The target is the DUF4375 domain-containing protein from Actinoalloteichus hoggarensis.

Target sequence: MVPIPNDPGGRRMSEDEMVEFITSAYGGDLACPDFSFVRAQLAARPYDSAIERIRALDALEVAESIDLNYEVCFGYEMVGETSIWVLEISMVAPLAVLARAGGGYWHQLIYPSGEGLTSVEEAVFDILGAQGIEFPSREQLEQPLDMSLAFTDPENVRVYHALFSDEDFLPWQFSPLYPELSRSE

Starting binder sequence: MVRVPLEESSFVRRSLREYFAILGLRHVIESEKDGDYVYVQVFVETDDGYVEVDVEELVEEILA

All structures and binding effects described here were computed rather than measured.

The first variant, R14L+E18N, ranked far worse than the starting binder, which remained the template (the best design so far). In the binder's first helix, R14 had formed a salt bridge with target E167 and a hydrogen bond to the backbone of target G104, while E18 had hydrogen-bonded to the target backbone at G103 and G104. The variant could not be placed reliably on the target. Losing both charged side chains probably unmoored the helix, though their separate effects were unclear.

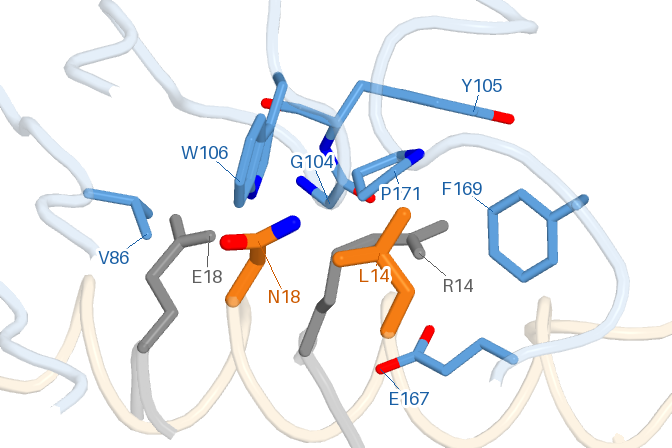
R14L+E18N near target G104, Y105 and E167, with old side chains in gray, new ones in orange and target residues in blue. Each close-up shows one of several predicted models, with close polar atoms joined by dashes; only those that persist from model to model count as bonds in the text.

With E18F alone, computed binding went down sharply. The ring lay against target E77, I84, V86 and A101 through G103, but it could not accept hydrogen bonds as glutamate had. Binder R14 also lost its bond to target G104. Added packing apparently could not replace these polar contacts.

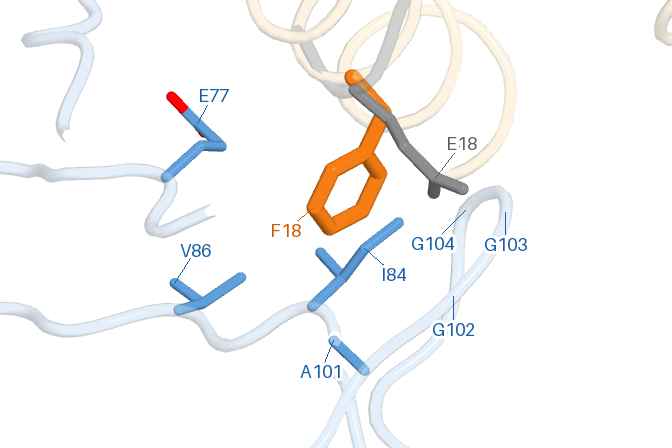
E18F among target E77, I84, V86 and A101 through G104.

F11L+R26L ranked worse. Leucine at helix position 11 still rested on target G104 and Y105, while loop position 26 lost only a faint contact with target E64. Binder R14 traded its G104 hydrogen bond for contacts with target E88, W106 and Y160. That shift may have been the cost, but it could not be assigned to either change.

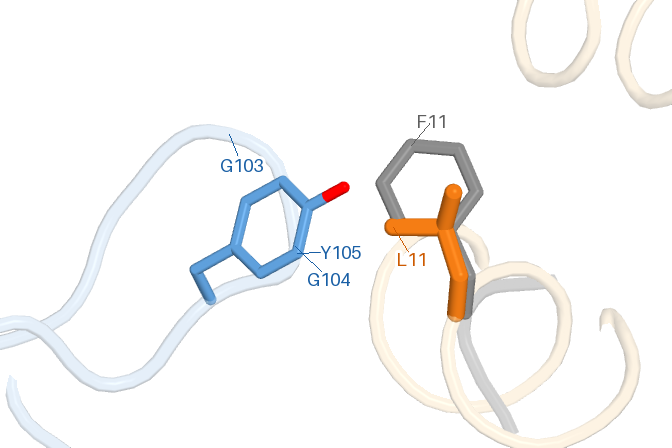
F11L beside target G103, G104 and Y105.

Computed binding went down steeply for R13Y+E18T. On the helix, tyrosine kept the arginine's packing on target Y70 and added contacts with target D67, E71 and E167. The short threonine bonded to target E77 instead of the G103 and G104 backbone, and binder R14 again let go of its G104 bond. The pair was not separated, but the result fitted a need to hold this glycine loop.

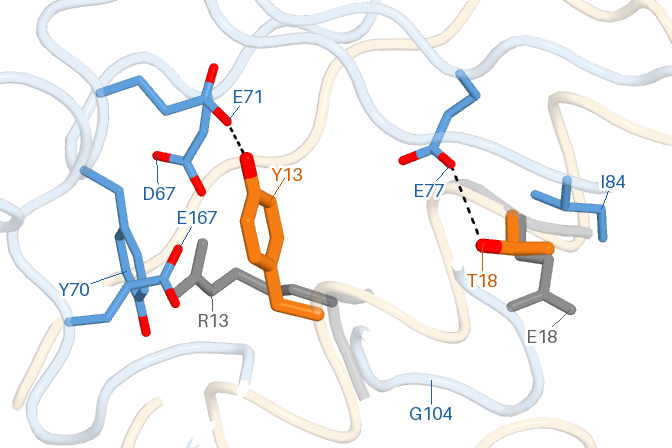
R13Y+E18T with target D67, Y70, E71, E77 and G104.

S15D ranked far worse. Serine, on the same helix, had only grazed target G104. Aspartate pressed against it, and binder R14 lost both its packing and its hydrogen bond there, suggesting that the larger, charged neighbor displaced it. Binder R26 also came near the like charge of target R55.

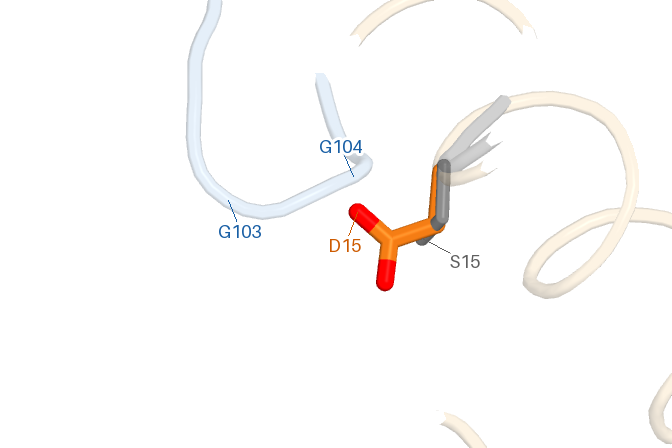
S15D next to target G103 and G104.

S10G+A21G ranked better and became the template. Both helix positions gave up contacts: S10 its hydrogen bond to target E167, and A21 its packing on target E77. Elsewhere, binder R17 gained a salt bridge with target E88, and H27, in the binder's second strand, formed backbone hydrogen bonds with target E64 and I66. Glycine usually destabilizes helices, but here removing side chains may have let the binder settle closer. Neither change was tested alone.

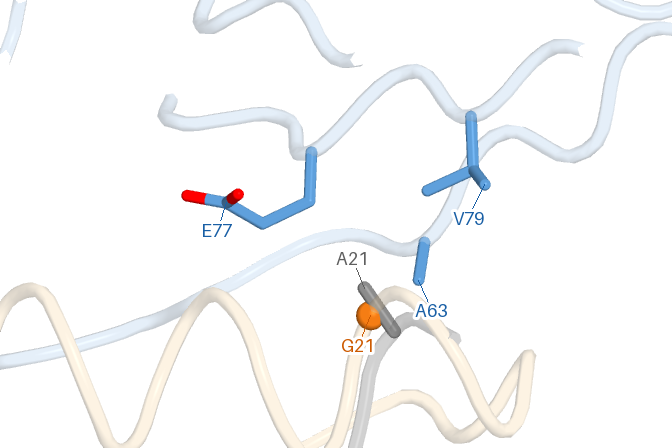
A21G facing target A63, E77 and V79.

On this template, H27F+V38Y sent computed binding far down. Phenylalanine still packed on target S65 and kept the backbone bond to target E64, but the hydrogen bonds to S65 and I66 disappeared. Position 38, in the third strand, touched the target only lightly before and after. Weaker pairing of binder and target strands was a plausible cause, although the tyrosine may have contributed.

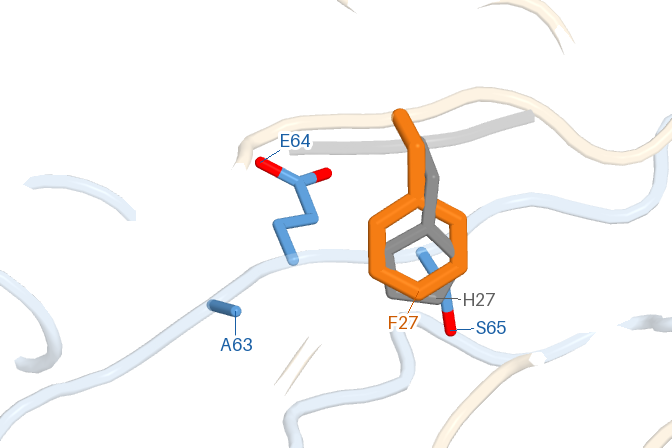
H27F alongside target A63, E64 and S65.

R14K+I29T ranked far worse, and no dependable binding arrangement emerged. Lysine retained the charge suited to target E167, but lacked arginine's broad hydrogen-bonding tip. Threonine put a polar group in the second strand, where I29 had packed on target D67 and paired with the backbone of target I66. Either change could have been responsible.

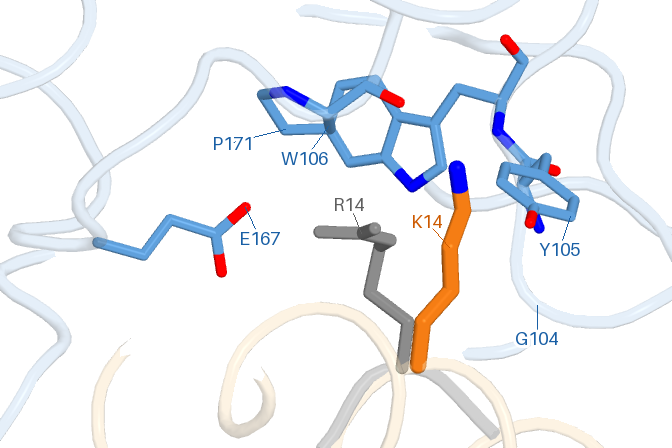
R14K near target G104, E167 and P171, with the variant laid onto the template's pose.

I29L left computed binding about level, so the template stayed. Leucine preserved the contacts with target I66 and D67 and extended the backbone pairing to target L68. Binder V28 and S31 gained contacts too, while binder R17 lost its bridge to target E88. Either hydrophobic side chain seemed adequate here.

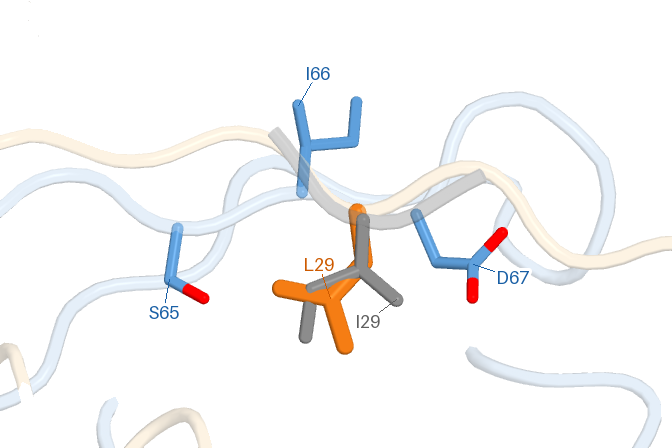
I29L beside target S65, I66 and D67.

F11Y also ranked about the same and was not kept. Tyrosine lay on target G104 and Y105 just as phenylalanine had, so the ring appeared to do the work, with nothing gained from the hydroxyl.

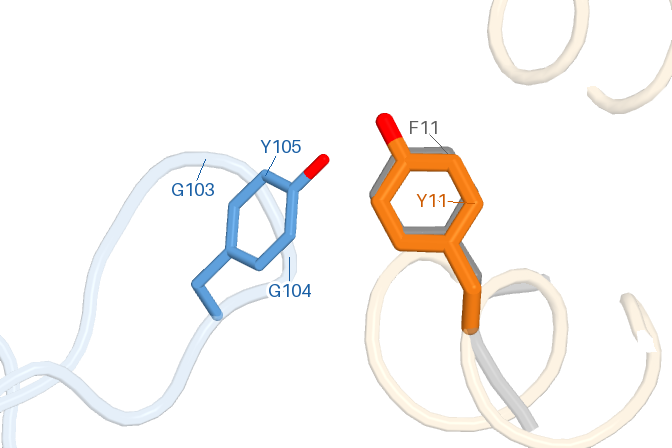
F11Y with target G103, G104 and Y105.

G21Q brought computed binding down markedly. Glutamine packed on target E77 and V79, which glycine had hardly reached. However, binder H27 lost its hydrogen bonds to target E64 and S65, and binder R17 lost target E88. A long side chain probably wedged the partners apart, whereas the starting alanine had been small enough to be tolerated.

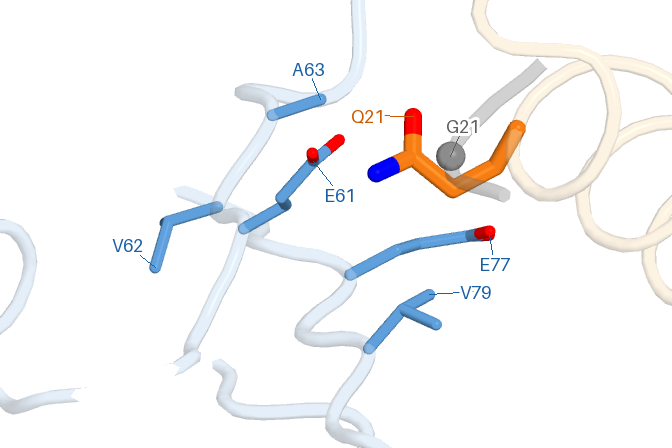
G21Q opposite target A63, E77 and V79.

R13N+I29K ranked far worse and gave no trustworthy model of the complex. In the template, binder R13 had formed salt bridges with target D67, E71 and E167, an acidic cluster that short, neutral asparagine would suit poorly. Lysine also placed a charge at a strand position that had accepted isoleucine and leucine. The two effects could not be disentangled.

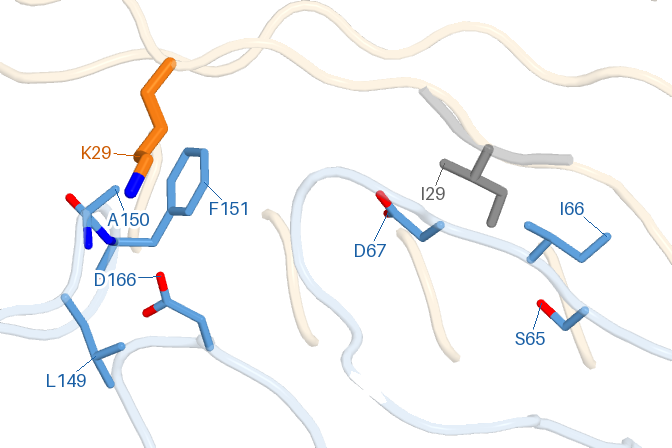
I29K near target I66, D67 and F151, with the variant laid onto the template's pose.

For E18K+R26N, computed binding went down heavily. Lysine still touched target I84 but lost the backbone bonds to target G103 and G104, as expected when a hydrogen-bond acceptor becomes a donor. In the binder loop, asparagine removed a close approach to the like charge of target R45, but exchanged a salt bridge with target E64 for a hydrogen bond to its backbone. Given E18F, position 18 was the likelier cause.

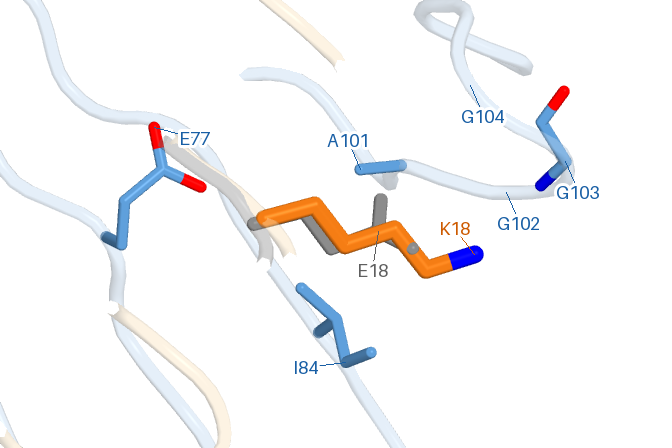
E18K with target I84, G102, G103 and G104.

R17H ranked far worse. From the helix, arginine had hydrogen-bonded to target S65 and formed salt bridges with target E71, E77 and E88. Histidine kept only the packing on S65 and E77, and binder H27 lost its own bond to S65. Shorter and mostly uncharged, histidine was probably a poor match for this acidic patch.

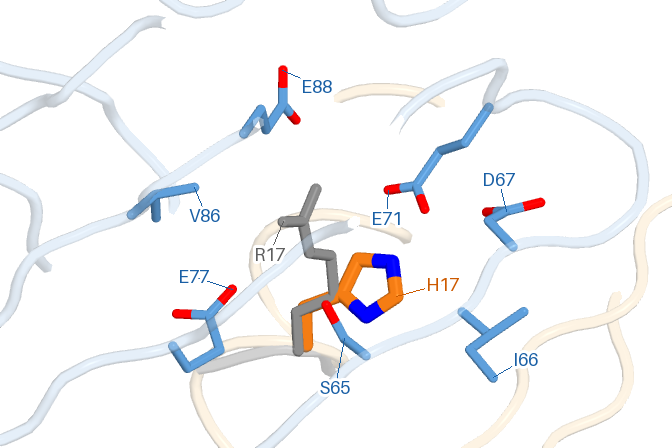
R17H among target S65, E71, E77 and E88.

Computed binding went down with R13L+I22T. Leucine abandoned the arginine's salt bridges and its packing on target Y70, merely brushing target D67. Farther along the helix, threonine scarcely reached target V79 and I84, against which isoleucine had packed. Lost charge pairing and lost hydrophobic contact could both have mattered.

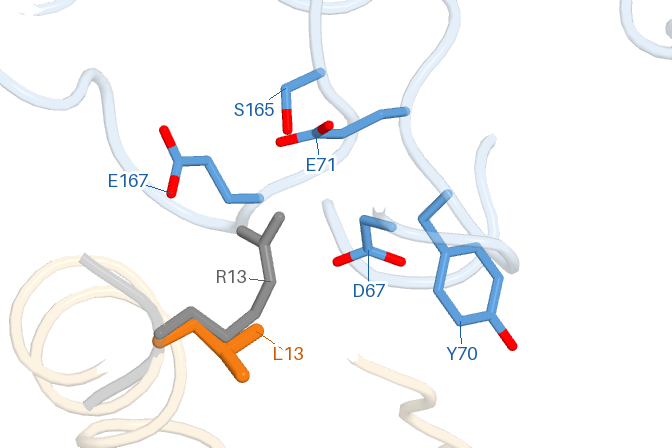
R13L near target D67, Y70, E71 and E167.

S9T made little difference to the ranking and was not carried forward. Serine, early in the helix, had hydrogen-bonded to target Y70, whereas threonine made no lasting target contact. That bond seemed dispensable.

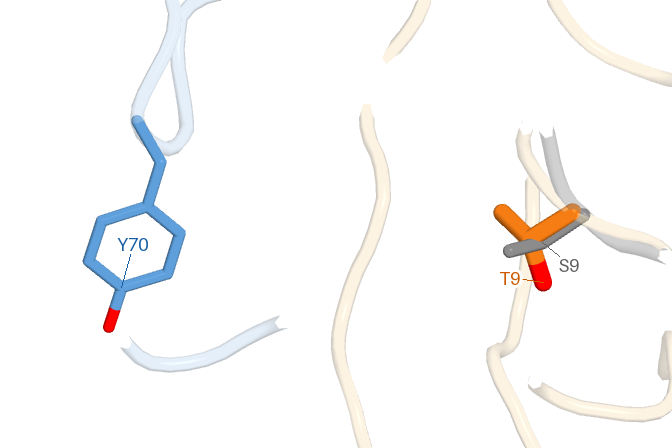
S9T beside target Y70.

R17K ranked better and became the template. Lysine kept the packing on target S65 and E77 and the salt bridge with target E71, while giving up the hydrogen bond to S65 and the bridges to E77 and E88. Together with R17H, this suggested that a long, positive side chain reaching E71 was what counted. The contacts did not explain why lysine surpassed arginine.

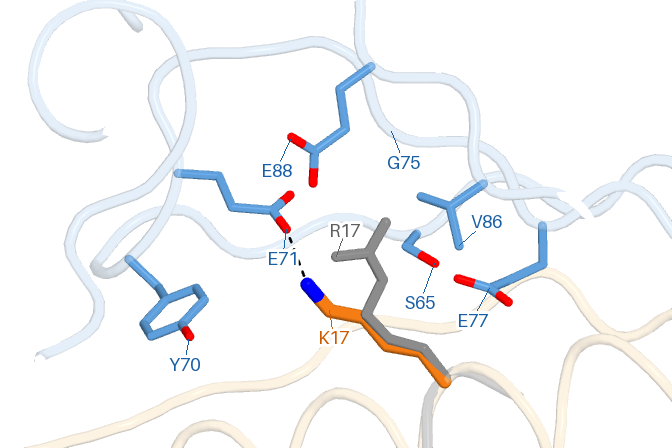
R17K with target S65, E71, E77 and E88.

The best design overall carried S10G+R17K+A21G. It ranked far better than the starting binder, and its interface was predicted with confidence.

Final binder sequence: MVRVPLEESGFVRRSLKEYFGILGLRHVIESEKDGDYVYVQVFVETDDGYVEVDVEELVEEILA

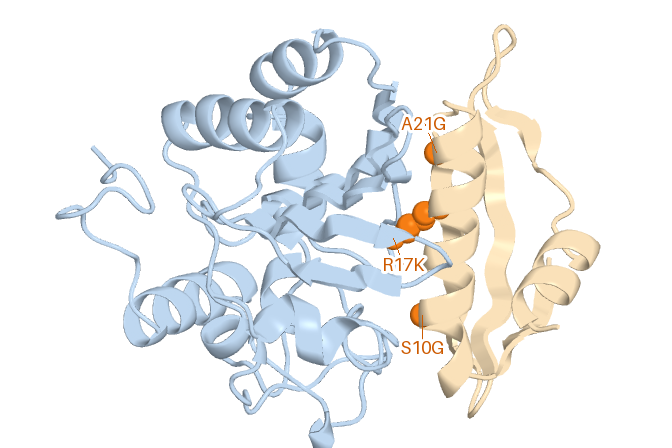
The whole final complex, with the target in pale blue, the binder in pale orange and the side chains that differ from the start as orange spheres.

For this target, the predictions favor a helix that grips the glycine loop and supplies positive charge to the nearby acidic residues. Binder E18 accepts hydrogen bonds from the target backbone at G103 and G104, while binder R14 links target G104 and E167. Position 17 is best as lysine, paired with target E71. The predictions also favor a small residue at 15 and glycines at 10 and 21, although those glycines were introduced only together. Phenylalanine and tyrosine both suit position 11, against target Y105. Paired changes give more tentative support for R13 near target D67 and Y70, and for I22 against target V79 and I84.

Beside the helix, the predictions favor a binder strand paired with the target backbone at E64 and I66, with histidine at 27 and isoleucine or leucine at 29. They argue against replacing E18, putting aspartate at 15, removing the charge at 17 or adding bulk at 21. Extra packing did not help when it cost the hydrogen bonds to the glycine loop or along the strand.